The target is a flavin reductase like domain-containing protein.

Target sequence: MIDPVLKRSLGQMIKGVEVVGAHHEGVSRAFCSHWVTQVSFEEPIVMSSVSPKHDTYPLMVASGQFSVSILAGDQVDVGQYFSYPGRKFRYIADEYLDELPGSRLPVVRNCIAWLRCEIFQQMTMVDHELLFARVVEVGPGRLKEPPLLYSSRLGWRITGDKAREPGTSVRDALLERLAAAGFDAGPDDDGDDA

Starting nanobody, numbered sequentially along the chain: ELQLVESGGGLVQAGGSLTVSCAASGRSISTYFMAWSRQAPGKERELVAGIAPGGYTLYADTVKGRFTISRDNAKNTLYLQMNSLKPEDTAMYYCAAYSFGTTRTGGLQKYWGQGTQVTVSG

In silico complex, binder last:
Amino acid sequence: MIDPVLKRSLGQMIKGVEVVGAHHEGVSRAFCSHWVTQVSFEEPIVMSSVSPKHDTYPLMVASGQFSVSILAGDQVDVGQYFSYPGRKFRYIADEYLDELPGSRLPVVRNCIAWLRCEIFQQMTMVDHELLFARVVEVGPGRLKEPPLLYSSRLGWRITGDKAREPGTSVRDALLERLAAAGFDAGPDDDGDDA
Amino acid sequence: ELQLVESGGGLVQAGGSLTVSCAASGRSISTYFMAWSRQAPGKERELVAGIAPGGYTLYADTVKGRFTISRDNAKNTLYLQMNSLKPEDTAMYYCAAYSFGTTRTGGLQKYWGQGTQVTVSG
């Protein structure tokens, strides 16, 4: 039995909303995922955590690749269409998707951006498979649109409000507090003042 | 080394039924995503059906409701039951196995059989 405080606490984790697609030998499938994240700076690596019960998963494995379409805040209908539960993932909705030339990966029309990802490693994590992939191609779209967000406590959300006042610097305020407490990293530690 | 050998192809009348088999050796198929693909002359190879290690199945839209994929892990054999066959199902049918390695140097592993011919007349 899961501790109710733990369940509520995990439900506060805000997540992105991406449609993960795959294609293999004439068959395409896609699903809405909240469990895709960037995991490296030095190389553009993403991780997709996927249930092996999704129709998309075996196509990701068989082809060695998948797409990630980053949804905009105005694309709740797309996110809902590809969402779990109750949705059969055997269908492709042509009204929401384009097909990439060559790879034939399905990507969401008018998304913020799509990524083509080539898998290099897989790890089993209890009831999910972690697929680690390099981003090898990007298709920019509506890059200036606010992204669609989700958490199990808050539901579908978009960002629109700034968390801090324009023209203020939390970094500068923290540096002032450190100096007042007797911590000063000095010029070498702040080599980025230029 | 996983080896795959298809059998059971042949000539069948439109509307008929046929089962093709894929015998595996060298390794157990129990941990692989197993699939049937087909290729007609002059056409690209296309996925027909697949079955995951956990038994979850996947079908191409063109065969859904007519074909059934199954595996028998004890016999290390993959099956495709084809019902209500149409002339457009005529193709070479290939057995395939896919997995990723679990080590950091592992990649996509693919194995294919030589194929078995299915010809649907009428």

All structures and effects on binding described here are computed predictions, not measurements.

The first design puts valine in place of Tyr98, in the binder's CDR3 loop. The tyrosine hydrogen-bonds to target His24 and rests against both His24 and Ala62. The mutation is predicted to be harmful, so the starting nanobody remains the running best. The new complex cannot be modelled reliably, but valine probably lacks the reach and the polar group that this site uses.

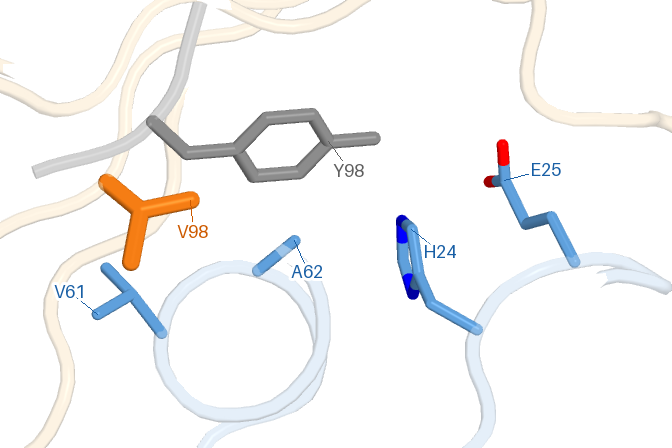
Valine (orange) in place of Tyr98 (gray), with target His24, Glu25, Val61 and Ala62 in blue. Throughout, dashed lines are the polar contacts of just the one model drawn; the description keeps to bonds found in a majority of the models.

The next design has arginine in place of Tyr98 and glutamine in place of Gly101. The tyrosine again starts against target His24 and Ala62, while the glycine only grazes target Gln122. This pair is predicted to be very harmful. No dependable pose emerges; losing the aromatic ring may contribute, as with valine, but the two effects cannot be separated.

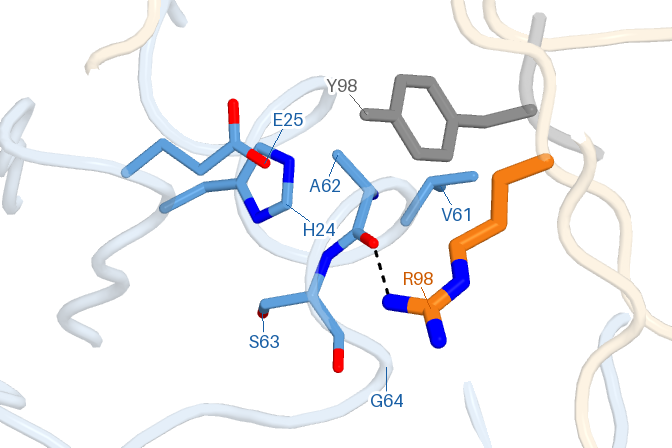
Arginine in place of Tyr98, near target His24, Glu25, Val61 and Ala62.

Aspartate in place of Phe100 changes a CDR3 residue that lies against target Val61, Gly64 and Ile119. The predicted effect is harmful. The binder's placement becomes uncertain, though a plausible cause is the cost of stripping water from a charged group beside a largely nonpolar patch.

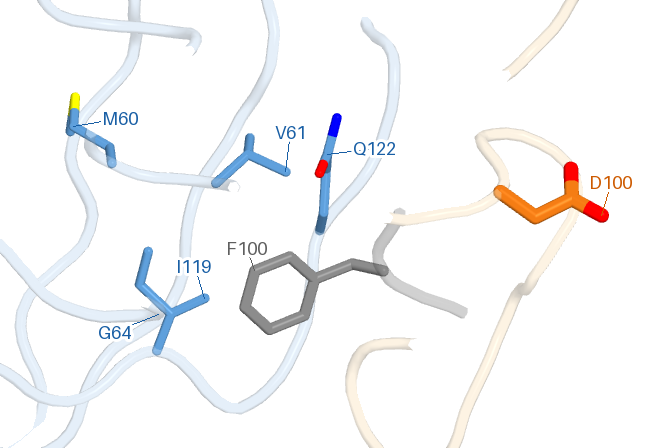
Aspartate in place of Phe100, overlaid on the earlier pose, with target Val61, Gly64 and Ile119.

Another design combines aspartate in place of Leu58 with tyrosine in place of Leu108. Leu58, in CDR2, touches target Arg29, Asp55 and Leu59; Leu108, in CDR3, touches target Val61. Together the mutations are predicted to be strongly harmful. Without a trustworthy pose, the reasons are conjecture: aspartate may be repelled by target Asp55, and tyrosine may be too bulky for its site.

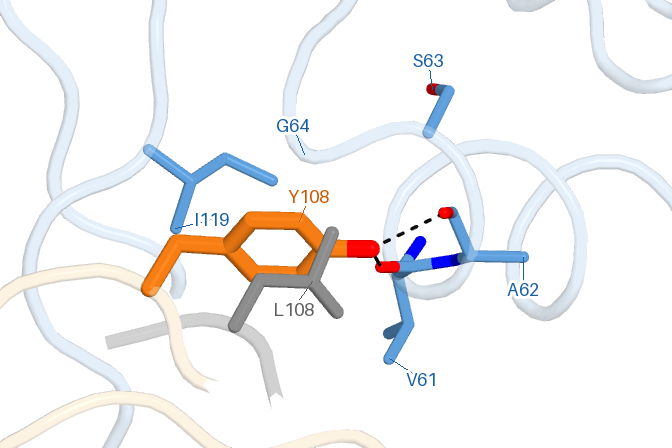
Tyrosine in place of Leu108, with target Val61, Ala62, Gly64 and Ile119.

In CDR2, arginine in place of Tyr56 comes with tyrosine in place of Thr57. Tyr56 leans on target Lys53, and Thr57 just brushes target Asp55. The pair is predicted to be harmless but brings no gain, and the running best is unchanged. Arg56 still lies along Lys53 and adds a hydrogen bond to its backbone, while Tyr57 stays marginal. Arginine's long chain seems able to stand in for the ring.

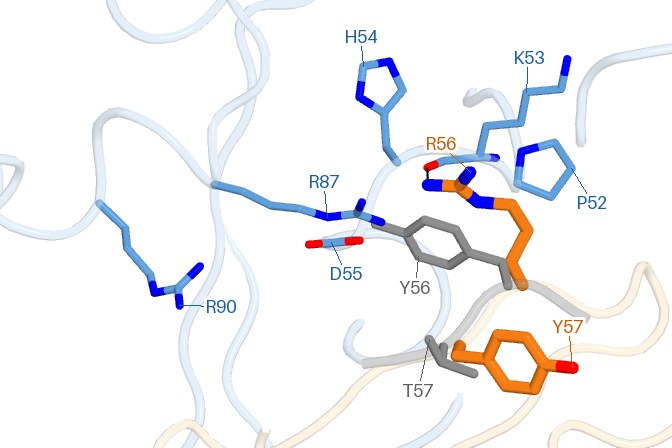
Arginine in place of Tyr56 and tyrosine in place of Thr57, near target Pro52, Lys53, His54 and Asp55.

Glutamine in place of Tyr59 alters a CDR2 residue whose backbone hydrogen-bonds to target Arg29. The change is predicted to be neutral and is not kept. Gln59 makes only faint contact with Arg29, and binder Leu58 no longer touches that arginine, which suggests that these particular contacts contribute little.

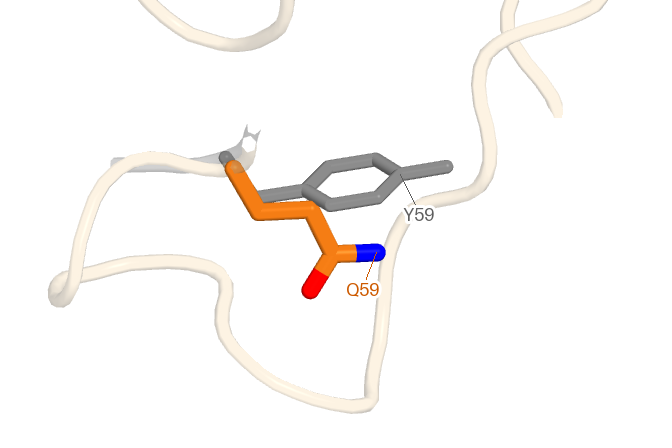
Glutamine in place of Tyr59, with no target residue close enough to be drawn.

Next comes isoleucine in place of Phe100, whose ring covers target Val61, Gly64 and Ile119. This mutation is predicted to be helpful, and the design becomes the running best. Ile100 retains target Val61 and Ile119 and also reaches Gln121 and Gln122. Nearby, binder Gly101 and Gly107 form backbone-to-backbone hydrogen bonds with target Gln122 and Phe120 respectively, and the backbone of binder Thr102 bonds to target Gln121. Binder Leu58 loses touch with target Arg29. The smaller, branched side chain probably keeps the nonpolar patch covered while helping CDR3 settle along the target strand.

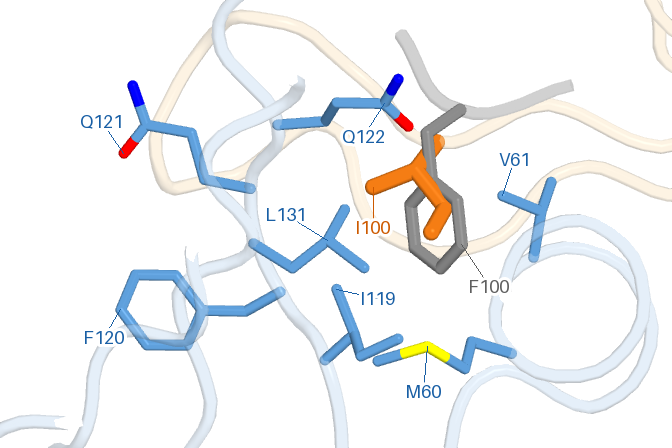
Isoleucine in place of Phe100, with target Val61, Ile119, Phe120, Gln121 and Gln122.

On this background, isoleucine goes in place of Gly107, whose backbone pairs with that of target Phe120. The result is predicted to be very harmful. Ile107 has no stable contact with the target, the backbone bonds from binder Gly101 and Thr102 disappear, and binder Leu108 loses a contact with target Gly64. Glycine permits close approaches and unusual backbone angles, so a bulky replacement probably unseats much of the loop.

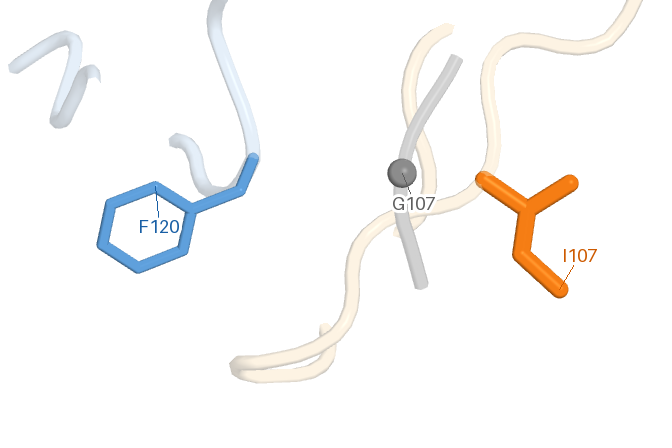
Isoleucine in place of Gly107, beside target Phe120.

Leucine in place of Phe33 changes a CDR1 residue that sits on Pro58 and Ala62 of a target helix. Predicted to be very helpful, it joins Ile100 in the running best. Leu33 touches the same residues, and binder Tyr56 gains contact with target His54. Leucine may fit the helix surface better than a rigid ring, but the contacts do not explain so large an effect.

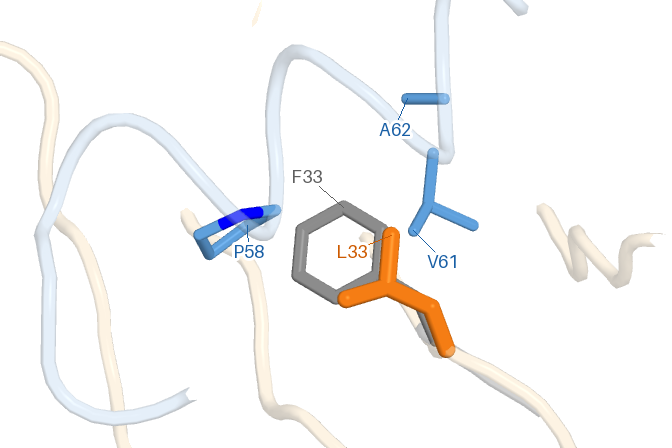
Leucine in place of Phe33, with target Pro58, Val61 and Ala62.

With Leu33 present, the following design has phenylalanine in place of Ile100, which contacts target Val61, Ile119, Gln121 and Gln122. The reversal is predicted to be harmful, so isoleucine stays. The ring touches target Phe120 instead of Gln121, and binder Tyr56 loses its contacts with target His54 and Asp55, including a hydrogen bond to the latter. Isoleucine is thus favored in both backgrounds, perhaps because the larger ring shifts how the binder sits.

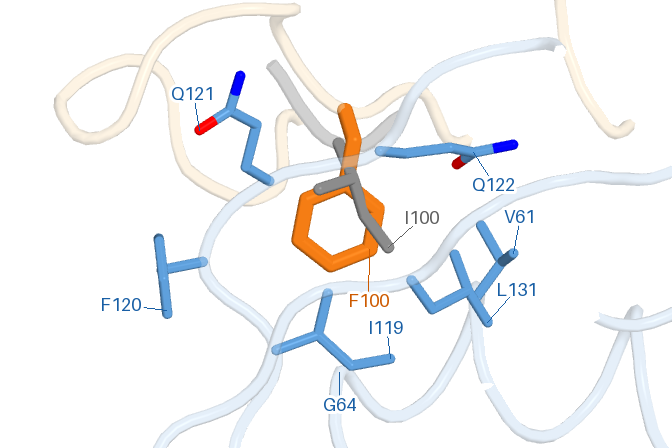
Phenylalanine in place of Ile100, with target Val61, Ile119, Phe120 and Gln122.

Two CDR2 mutations come together: threonine in place of Ala52 and isoleucine in place of Leu58. Ala52 scarcely reaches target Tyr57, while Leu58 lies against target Asp55, Pro58 and Leu59. The combination is predicted to be helpful, and both enter the running best. Thr52 now rests on target Tyr57 and Ile58 keeps the leucine's partners, although binder Tyr56 gives up target His54 and Asp55. A snugger fit along the helix is a plausible reason, but neither mutation can be credited alone.

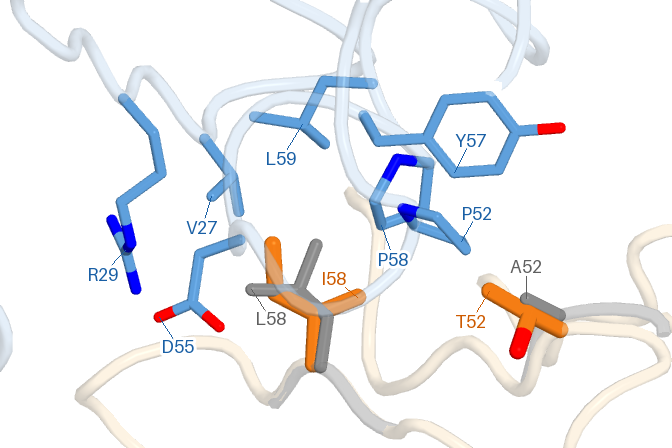
Threonine in place of Ala52 and isoleucine in place of Leu58, with target Asp55, Tyr57, Pro58 and Leu59.

A further design carries asparagine in place of Tyr56 and aspartate in place of Gly107. The tyrosine now contacts target Pro52 and Lys53, and the glycine bonds to the backbone of target Phe120. These changes are predicted to be harmful. Asn56 keeps only Lys53, Asp107 finds no lasting partner, and binder Arg104 loses its place beside target Glu43, Phe120 and Arg134. The earlier isoleucine result makes the loss of glycine a likely cause, though the shorter side chain at 56 may contribute.

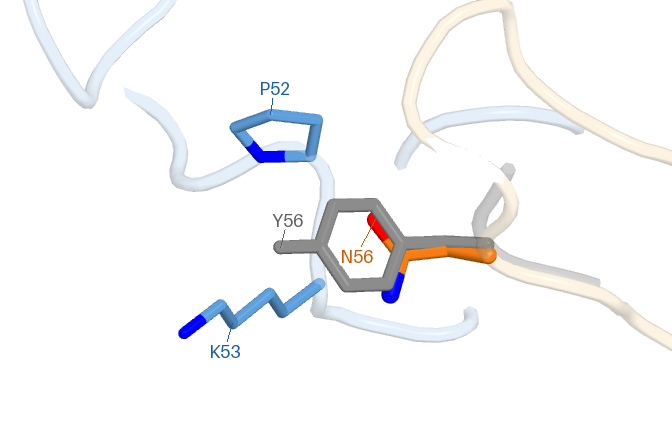
Asparagine in place of Tyr56, beside target Pro52 and Lys53.

Serine in place of Arg104 removes a charge from the binder's CDR3. The arginine forms a salt bridge with target Glu43 and lies on target Phe120, but it is also near the positive target Arg134. The mutation is predicted to be harmless, leaving the running best as it is. Ser104 still touches Phe120, and its backbone hydrogen-bonds to target Gln121. That bond and the relief of repulsion may offset the lost salt bridge.

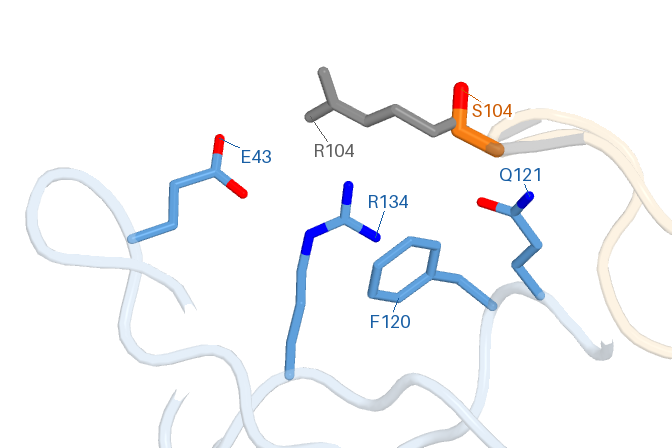
Serine in place of binder Arg104, with target Glu43, Phe120, Gln121 and Arg134.

Glutamate in place of Arg104 reverses the charge that the binder presents to target Glu43, Phe120 and Arg134. Here too the predicted effect is neutral, and arginine is retained. Glu104 forms a salt bridge with Arg134, stays against Phe120 and bonds through its backbone to target Gln121. With both charges nearby on the target, either sign probably meets a similar balance of attraction and repulsion.

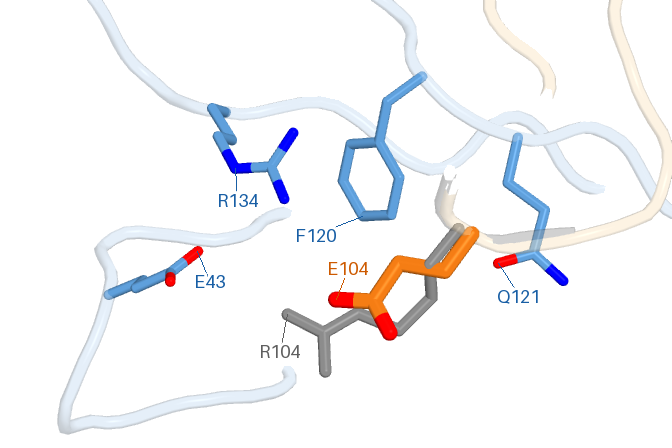
Glutamate in place of binder Arg104, with target Glu43, Phe120, Gln121 and Arg134.

Proline in place of Ile100 alters the side chain lodged among target Val61, Ile119, Gln121 and Gln122. This is predicted to be harmful. Pro100 keeps only Gln122, and the backbone bonds from binder Thr102 and Gly107 are lost, although binder Leu108 gains contact with target Gly64. Proline probably covers too little of the nonpolar patch, and its constrained backbone may distort the loop.

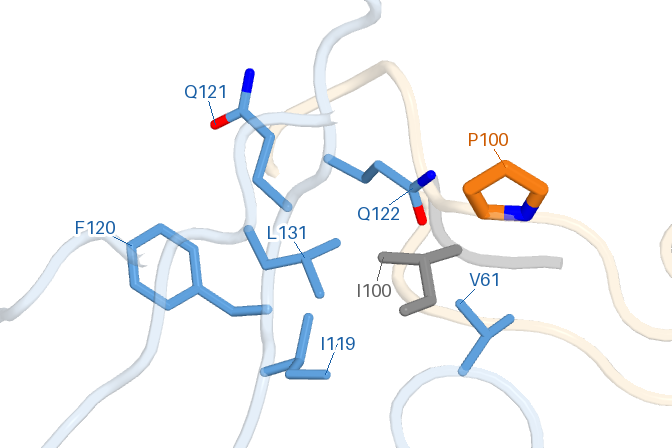
Proline in place of Ile100, with target Val61, Ile119, Gln121 and Gln122.

Isoleucine in place of Leu33 moves the branch point of a side chain that now touches target Pro58, Val61 and Ala62. The swap is predicted to be harmless, with no advantage, so leucine stays. Ile33 contacts target Tyr57, Pro58 and Val61, and binder Thr52 also picks up Pro58. The helix appears to accept either aliphatic shape.

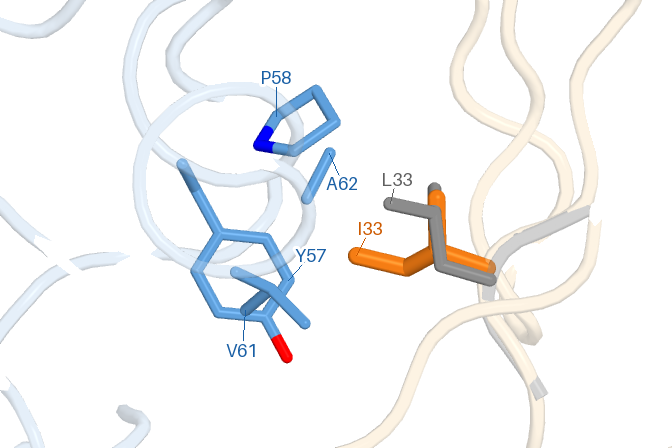
Isoleucine in place of Leu33, with target Tyr57, Pro58, Val61 and Ala62.

The best design overall has leucine in place of Phe33, threonine in place of Ala52, isoleucine in place of Leu58 and isoleucine in place of Phe100. Its predicted binding is far better than that of the starting nanobody, and its interface is modelled with confidence.

Its sequence: ELQLVESGGGLVQAGGSLTVSCAASGRSISTYLMAWSRQAPGKERELVAGITPGGYTIYADTVKGRFTISRDNAKNTLYLQMNSLKPEDTAMYYCAAYSIGTTRTGGLQKYWGQGTQVTVSG

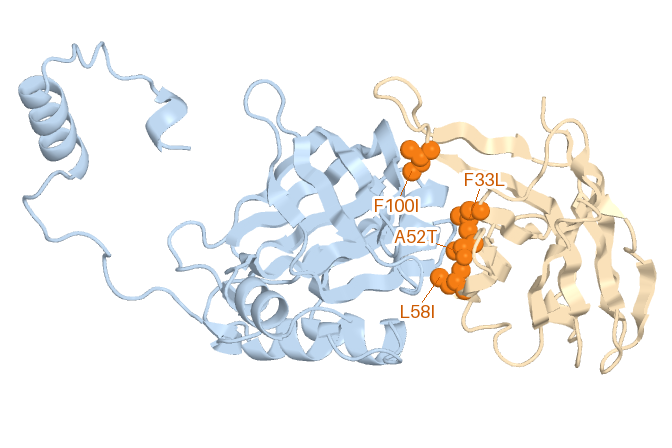
The whole final complex, with the target pale blue, the binder pale orange and the side chains that differ from the start as orange spheres.

The predictions favor a binder that covers the target helix from Tyr57 to Ala62 with medium-sized side chains and lays CDR3 along the target strand from Ile119 to Gln122. On the helix, this means leucine or isoleucine at binder position 33, along with Thr52 and Ile58, which are supported only as a pair. On the strand, it means isoleucine at 100, glycine at 107, and backbone hydrogen bonds from 101, 102 and 107. Binder Tyr98 is best kept against target His24. The modelled interface also holds target Glu25 with framework Ser37, Arg45 and Leu47, and target Arg29 with framework Asp61, though no design tests those binder residues.

Binder position 104 tolerates a positive, neutral or negative side chain, and 59 accepts glutamine. The predictions argue against phenylalanine at 33 or 100, aspartate or proline at 100, replacing Tyr98 or Gly107, and combining aspartate at 58 with tyrosine at 108.